# Fitting a nanobody to the helical face of an HPt domain

A binder that covers an oily patch must also accommodate the charges around it. The site on this HPt domain-containing protein from Cellulophaga posed that problem: its helices presented phenylalanine, leucine and isoleucine side chains, bordered by glutamates along one stretch and by histidines and lysines along another.

Target sequence: MEQPNLNYVNTLADGNQEFLNEFIAIIKKEFPGEVQTYSTGVNTKDHIATADIVHKLKHKFNILGLEKAYGLAVTYEDELREGNFKLDSEFKQILDKITSYLKTI

Starting nanobody (VHH): QVQLVESGGGLVQAGGSLRLSCTASGRTDDIYYMAWFRQAPGKEREFLATVFMSLSFTYYMDSVKGRFTISRDKGKNTVYLQMDSLKPEDTAVYYCTAKLFGPGMPQYWGQGTQVTVSS

Residues are numbered sequentially along each chain, rather than by an antibody convention. All structures and effects on binding came from calculation, and none was measured.

In the starting model, the nanobody's CDR2 loop laid Phe52, Leu55 and Phe57 across the hydrophobic patch around target Phe19, Phe23 and Ile26. Its Ser56 and Tyr59 formed hydrogen bonds at the margins, while CDR3 reached target Tyr8, Asn62 and Tyr70. Each mutant was made from, and compared with, the best design so far, called the baseline. Swaps always refer to nanobody residues.

## 1. Met105Leu

Met105Leu was predicted to be neutral, and the baseline stood. The CDR3 methionine had packed against target Tyr8, whereas the shorter, branched leucine found no steady partner. Nanobody Tyr32 met Tyr8 instead, perhaps compensating for this and for contacts lost in CDR2.

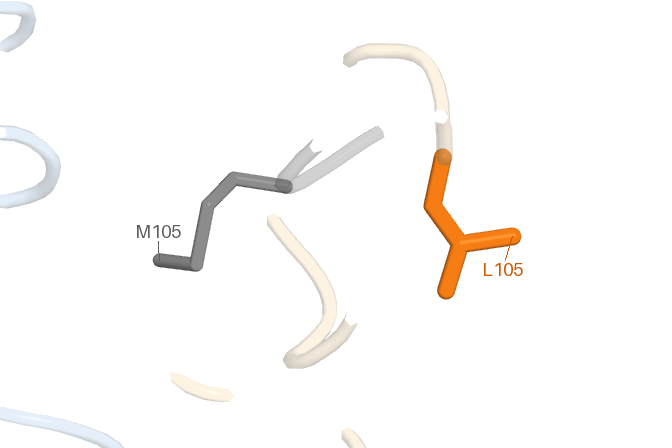
Met105Leu, with the old binder overlaid on the new pose; close-ups show old side chains in gray, new ones in orange and target residues in blue, though none is near enough here. The close-ups each come from a single predicted structure, whose polar contacts are dashed; the text follows the consensus of the predictions, so the two can differ.

## 2. Met105Gly

With Met105Gly, computed binding went up, and this mutant became the baseline. Glycine gave up the packing on target Tyr8 and only grazed target Thr11. No added packing accounted for the gain. Since leucine had brought no benefit, the loop may have profited from glycine's small size or backbone freedom.

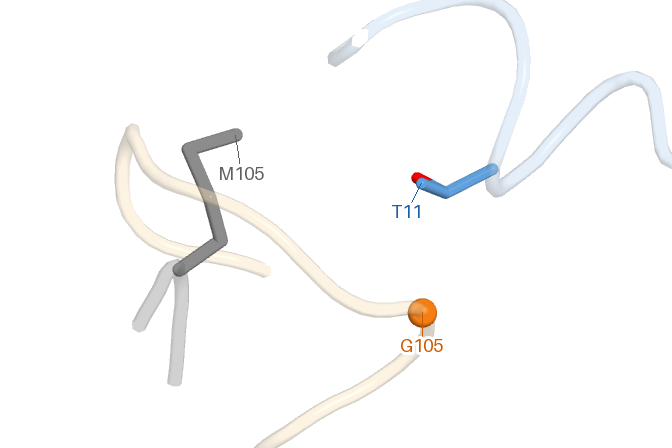
Met105Gly near target Thr11, with the old binder overlaid on the new pose.

## 3. Pro103Phe

Pro103Phe gave a poorer predicted binder and was dropped. The CDR3 proline had rested on target Tyr8, but phenylalanine lay against target Asn62, Gly65, Leu66, Glu67 and Tyr70. Meanwhile, nanobody Phe47 and Thr50 lost target Phe19, and Thr50 also lost target Leu12. The new contacts apparently came at the expense of established hydrophobic packing.

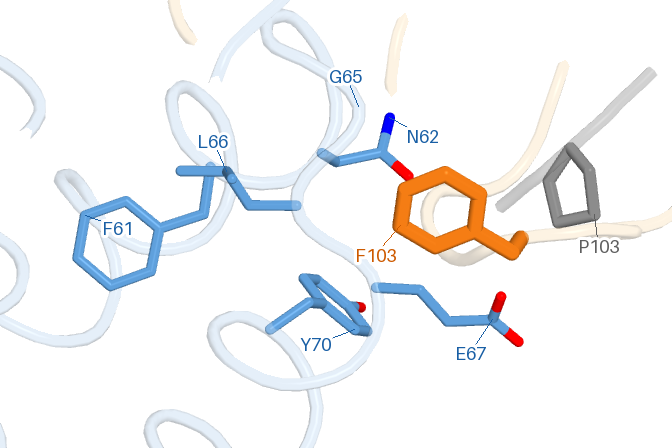
Pro103Phe among target Asn62, Leu66, Glu67 and Tyr70, with the old binder overlaid on the new pose.

## 4. Ser54Glu

The calculation favored Ser54Glu, which joined Gly105 in the baseline. Like serine, the CDR2 glutamate packed against target His59 and kept a backbone hydrogen bond involving target Lys60. Elsewhere, nanobody Phe101 gained target Glu67 and nanobody Phe52 lost target Leu12. A negative charge plausibly suited this lysine- and histidine-rich stretch, although no salt bridge appeared in this model.

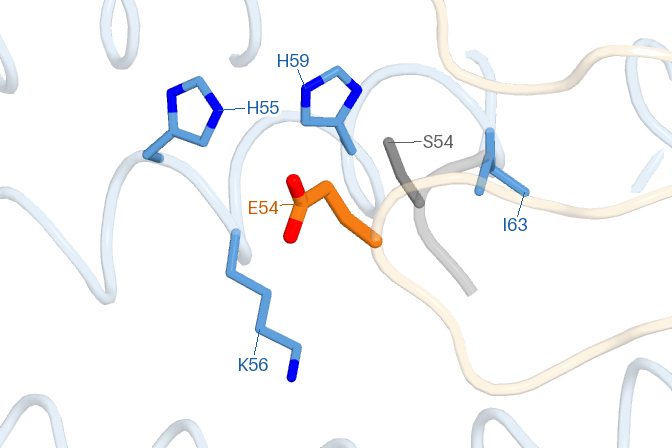
Ser54Glu beside target His55, Lys56, His59 and Ile63.

## 5. Phe52Tyr

Phe52Tyr was far less likely to bind, by the model, and was rejected. In CDR2, phenylalanine had touched target Phe23 and Ile63, while tyrosine retained only Phe23. Nanobody Tyr33, Phe37 and Phe47 all lost target Leu12. In this background, accommodating a hydroxyl beside the oily patch may have disturbed the surrounding fit.

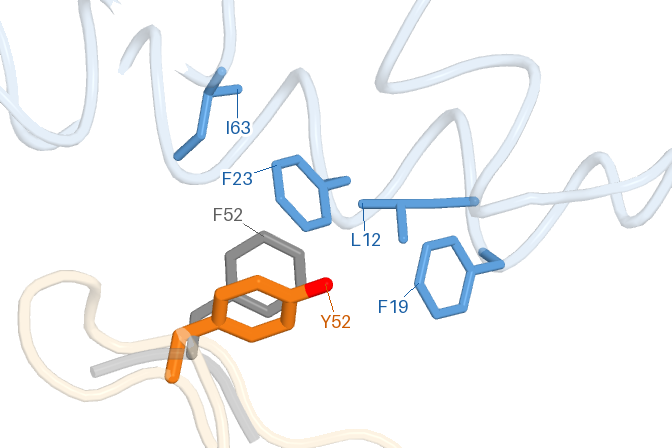
Phe52Tyr with target Leu12, Phe19, Phe23 and Ile63.

## 6. Phe101Leu

Computed binding went down with Phe101Leu, so the baseline kept phenylalanine. Both CDR3 side chains packed against target Asn62 and Tyr70, but leucine exchanged target Glu67 for His59. Framework Phe37 and Phe47 of the nanobody lost target Leu12, and Phe47 also lost target Phe19. The cost may therefore have arisen away from the swap itself.

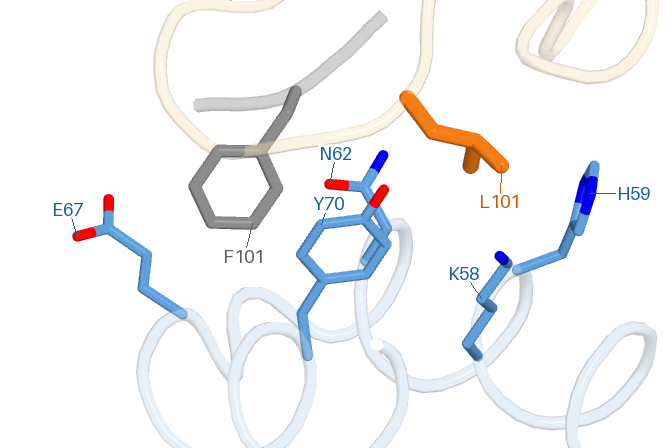
Phe101Leu with target His59, Asn62, Glu67 and Tyr70.

## 7. Pro103Phe

Made again, now alongside Glu54, Pro103Phe was predicted to be strongly deleterious and was discarded. This time phenylalanine surrendered proline's contact with target Tyr8 and merely brushed target Glu67. Nanobody Phe37, Phe47 and Thr50 lost target Leu12, although nanobody Phe52 gained it. The two results suggested that proline's compact, rigid ring helped position CDR3.

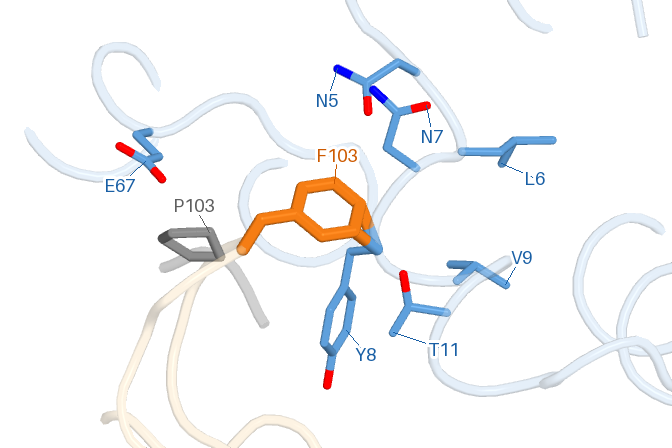
Pro103Phe with target Tyr8, Thr11, Glu67 and neighboring residues.

## 8. Phe57Trp

Phe57Trp was a much poorer predicted binder, leaving the baseline unchanged. Tryptophan preserved this CDR2 position's packing against target Phe19, Glu22, Phe23 and Ile26, and added a hydrogen bond to Glu22. However, nanobody Leu55 lost Ile26, and the backbone bond between nanobody Glu54 and target Lys60 disappeared. The larger ring probably displaced its neighbors in the loop.

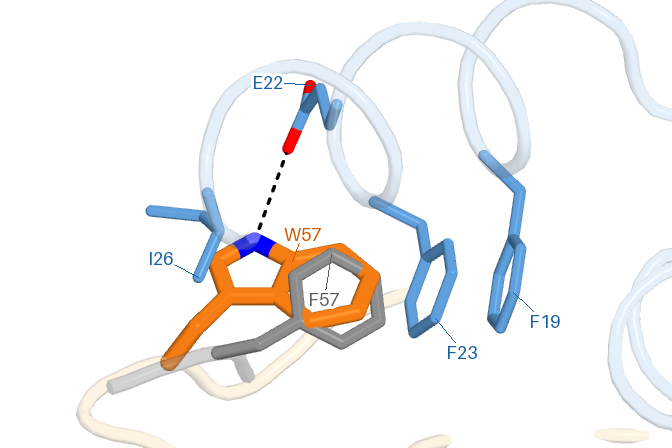
Phe57Trp against target Phe19, Glu22, Phe23 and Ile26.

## 9. Tyr32Leu/Phe52Tyr/Lys99Val/Phe101Leu

The combination Tyr32Leu/Phe52Tyr/Lys99Val/Phe101Leu was more likely to bind, by the model, and all four swaps entered the baseline.

In CDR1, Tyr32 had contacted target Asn62 and Ile63; leucine kept Ile63 and reached target Tyr8 and His59. In CDR3, Lys99 had lacked a steady partner, and valine only skimmed Tyr8. Nanobody Tyr52 again held target Phe23 alone, and Leu101 again traded target Glu67 for His59. Nanobody Glu54 now formed a salt bridge with target Lys56 and packed against target His55, while nanobody Leu55 gained Ile63.

Two of these swaps had been disfavored singly, and the framework contacts with target Leu12 and Phe19 were lost here too. The group may have allowed a different seating against the basic helix, but no single swap could be credited.

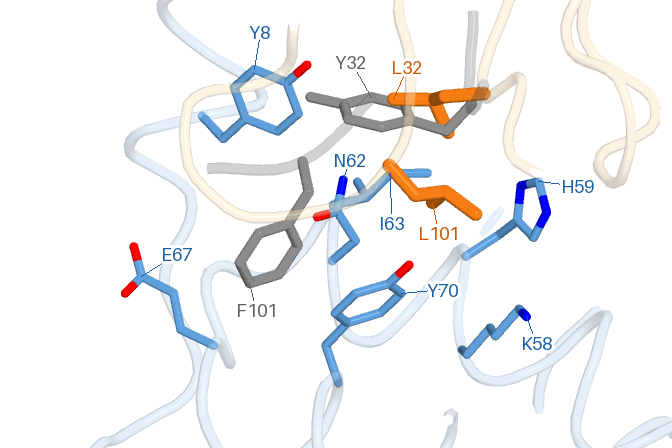
Phe101Leu and Tyr32Leu with target Tyr8, His59, Asn62, Ile63 and Tyr70.

## 10. Ile31Leu/Glu54Asp/Leu55Ile/Tyr59Arg

Ile31Leu/Glu54Asp/Leu55Ile/Tyr59Arg was disfavored by the calculation and set aside. Nanobody position 31 still barely reached target His59, and Ile55 added target Ile27 to leucine's contacts. The shorter Asp54 hydrogen-bonded to His59 but lacked the salt bridge to target Lys56. Nanobody Arg59 paired with target Glu22, yet gave up tyrosine's hydrogen bonds to target Asn16 and Glu18. Either polar loss could have mattered, but their effects were not separated.

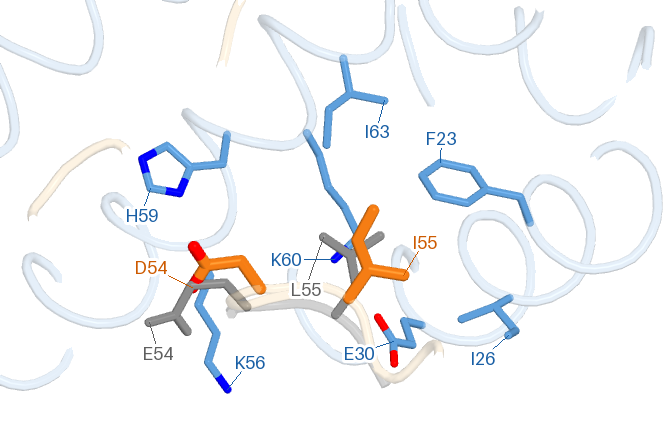
Leu55Ile and Glu54Asp with target Phe23, Ile26, Lys56, His59 and Lys60.

## 11. Ile31Tyr

Computed binding fell sharply with Ile31Tyr, and isoleucine was retained. Both CDR1 side chains made only marginal contact with target His59. Nanobody Leu101 and Pro103 even gained packing, on target Lys58 and Tyr70 respectively, so the contacts did not explain the decline.

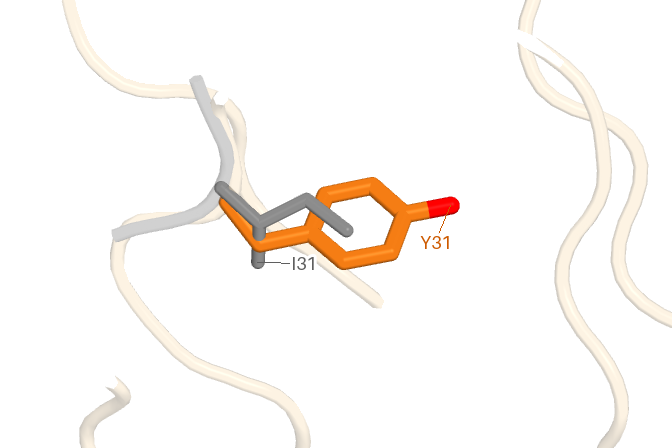
Ile31Tyr, with no target residue near enough to be drawn.

## 12. Thr50Trp/Ser56Lys/Leu101Ser/Gly102His

Thr50Trp/Ser56Lys/Leu101Ser/Gly102His was predicted to be highly deleterious and was not kept. The model could not place this mutant reliably, so its contacts were unknown. In the baseline, nanobody Ser56 had hydrogen-bonded to target Glu30, and Leu101 had packed against target His59, Asn62 and Tyr70. Nanobody Thr50 and Gly102 had only skirted the target. Removing useful side chains or enlarging small ones could each have contributed.

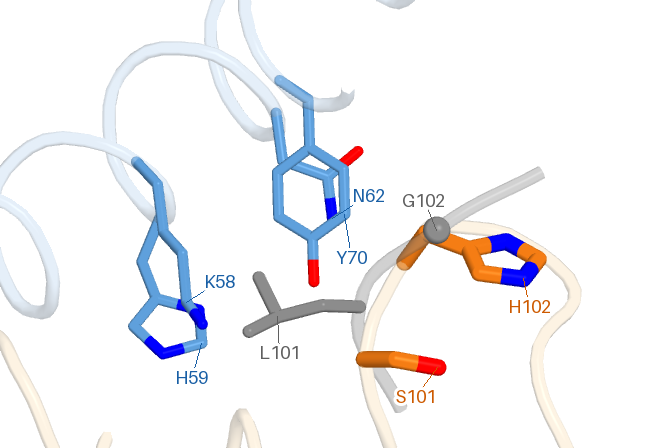
Leu101Ser and Gly102His with target Lys58, His59, Asn62 and Tyr70.

## 13. Asp29Arg

Asp29Arg left computed binding essentially unchanged, and the baseline was kept. Aspartate and arginine alike scarcely touched target His55. This CDR1 position was probably too peripheral for even a charge reversal to matter.

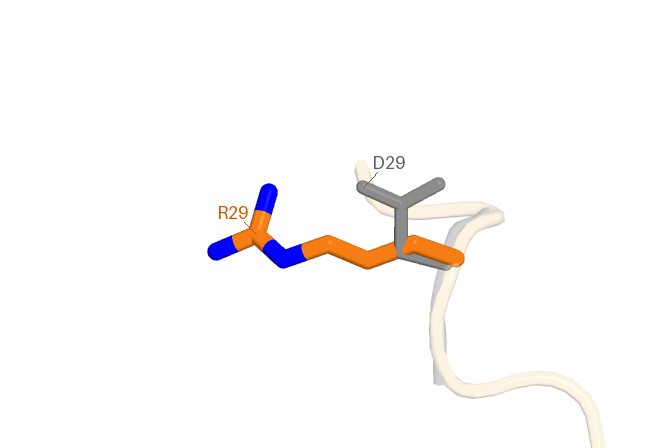
Asp29Arg, with no target residue within drawing range.

## 14. Phe57Tyr

By the model, Phe57Tyr was less likely to bind, so phenylalanine stayed. Tyrosine maintained the packing against target Phe19, Glu22, Phe23 and Ile26 and hydrogen-bonded to Glu22, but nanobody Tyr59 lost its packing on that glutamate. As with tryptophan, an extra hydrogen bond accompanied a poorer prediction. Both results suggested that a plain phenyl ring fitted this space better than a larger, more polar one.

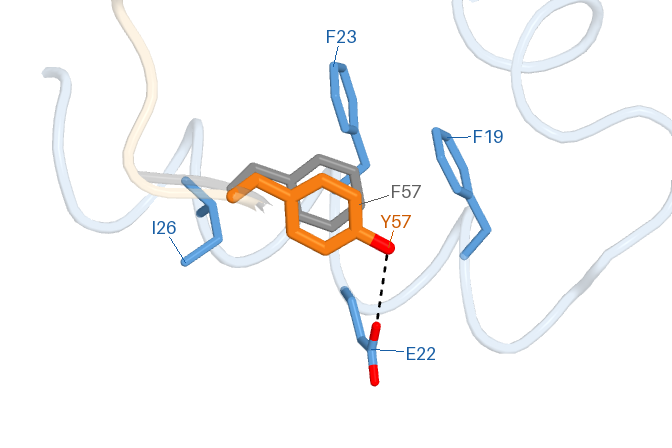
Phe57Tyr against target Phe19, Glu22, Phe23 and Ile26.

## 15. Ile31Ser/Phe57Val/Leu101Tyr/Gly102Asn

The calculation strongly disfavored Ile31Ser/Phe57Val/Leu101Tyr/Gly102Asn, which was abandoned. No dependable binding arrangement emerged. Nanobody Ile31 and Gly102 had been marginal contacts, whereas Phe57 had covered the hydrophobic patch and Leu101 had rested against target His59, Asn62 and Tyr70. Shrinking the former packing residue and enlarging the latter were plausible causes, though neither was isolated.

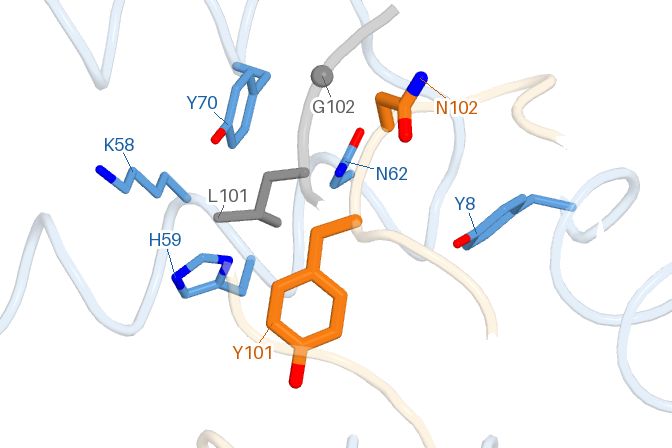
Leu101Tyr and Gly102Asn with target Tyr8, Lys58, His59, Asn62 and Tyr70.

## 16. Asp30Asn

Asp30Asn was neither a better nor a poorer predicted binder and was not adopted. Neither side chain at this CDR1 position held a steady contact with the target, consistent with the negligible effect of removing the charge.

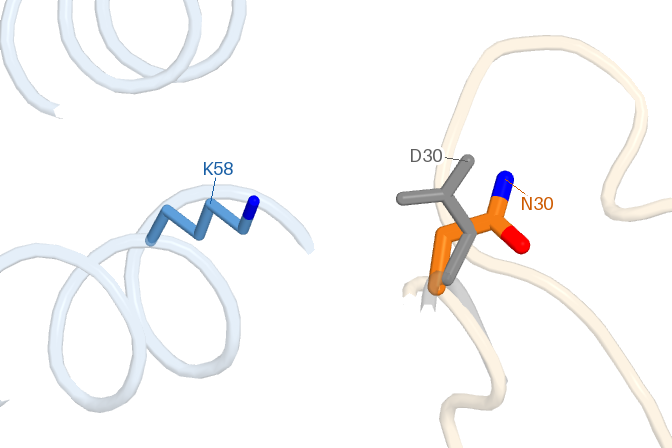
Asp30Asn near target Lys58.

## 17. Leu101Phe

Leu101Phe, which restored the original residue, sent computed binding steeply down, and leucine remained. Phenylalanine touched the same target His59, Asn62 and Tyr70, but nanobody Glu54 lost its packing against target Lys56. Phenylalanine had been preferred in mutant 6, so the preference had reversed once positions 32, 52 and 99 changed. The newer arrangement may have left less room for the ring.

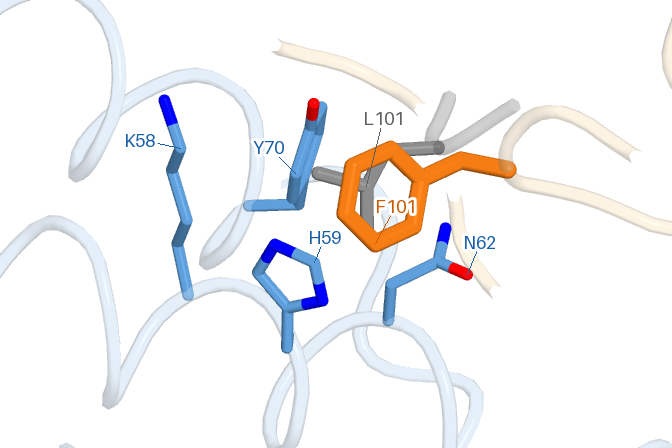
Leu101Phe with target Lys58, His59, Asn62 and Tyr70.

## 18. Glu54Tyr

Glu54Tyr made binding much less likely in the model and was rejected. Tyrosine packed against target His55 and His59, hydrogen-bonded to His55 and made a backbone bond with target Lys60. It lost the packing and salt bridge with target Lys56, however, and nanobody Leu55 slipped off target Ile63. Together with the earlier gain over serine, this supported a preference for a long acidic side chain.

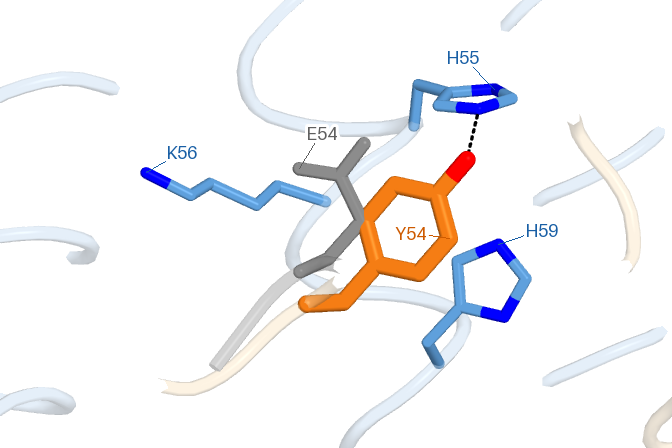
Glu54Tyr beside target His55, Lys56 and His59.

## 19. Met53Trp/Leu55Ile/Ser56Pro/Thr58Lys

Met53Trp/Leu55Ile/Ser56Pro/Thr58Lys, confined to CDR2, was predicted to be deleterious and did not replace the baseline. Nanobody Trp53 lost methionine's faint contact with target His59, while Lys58 grazed target Glu22 where threonine had had no steady partner. Nanobody Ile55 left target Phe23, Ile26 and Ile63 for Ile27, His59 and Lys60. Nanobody Pro56, lacking both a hydroxyl and a backbone NH, packed against target Ile26 and Glu30 without serine's hydrogen bonds. The loop apparently shifted on the patch, though the responsible swap could not be identified.

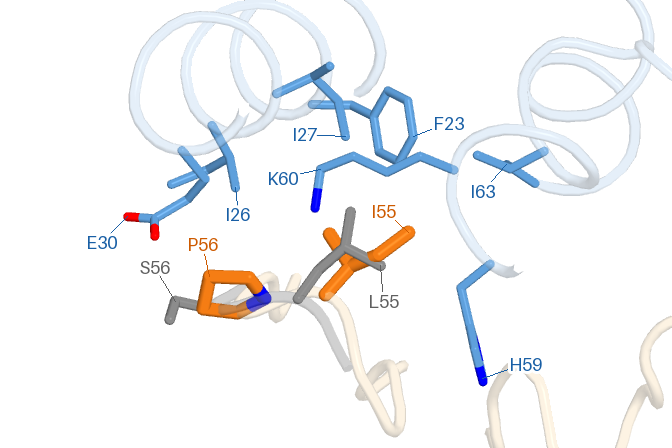
Leu55Ile and Ser56Pro with target Phe23, Ile26, Ile27, Glu30, His59 and Lys60.

## The final design

The best design was mutant 9, carrying Tyr32Leu/Phe52Tyr/Ser54Glu/Lys99Val/Phe101Leu/Met105Gly relative to the start. It was a far better predicted binder than the starting nanobody, and its interface was modelled with confidence.

Final sequence: QVQLVESGGGLVQAGGSLRLSCTASGRTDDILYMAWFRQAPGKEREFLATVYMELSFTYYMDSVKGRFTISRDKGKNTVYLQMDSLKPEDTAVYYCTAVLLGPGGPQYWGQGTQVTVSS

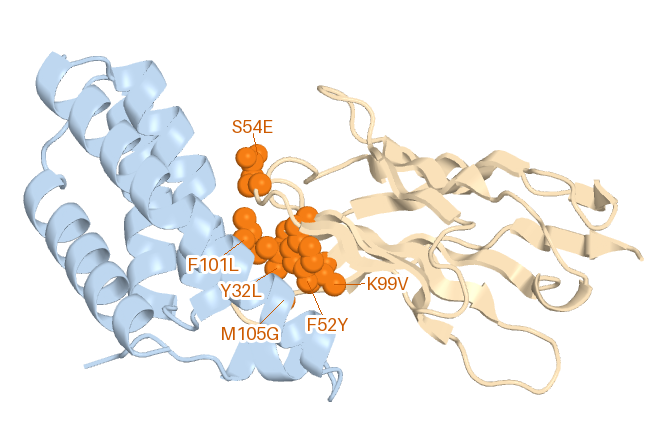
The final complex, with the target in pale blue, the binder in pale orange and side chains that differ from the start as orange spheres.

## What this target wants from a binder

The predictions favored a closely fitted hydrophobic center supplied by CDR2. Nanobody Phe57 covered target Phe19, Phe23 and Ile26, with Leu55 reaching Phe23, Ile26 and Ile63, and Tyr52 adjoining Phe23. On the flanks, nanobody Leu32 met target Tyr8, His59 and Ile63, Tyr33 met target Leu12, and Leu101 met target His59, Asn62 and Tyr70. Tyr52 and Leu101 were favored only in the background that included Leu32 and Val99.

At the rim, the calculations favored glutamate at nanobody position 54, facing target Lys56 and the nearby histidines. The best model also kept hydrogen bonds from nanobody Ser56 to target Glu30 and from Tyr59 to target Asn16 and Glu18, although neither position was varied alone. Glu18 formed a salt bridge with framework Lys65 but also lay near the like charge of framework Asp62. Within CDR3, proline was preferred at 103 and glycine at 105, while charge at CDR1 positions 29 and 30 mattered little.

The predictions argued against larger, more polar rings at nanobody position 57, tyrosine at 31 or 54, and phenylalanine at 103 or, in the final background, at 101. New hydrogen bonds and extra packing were repeatedly disfavored when they came at the cost of the neighboring residues' fit.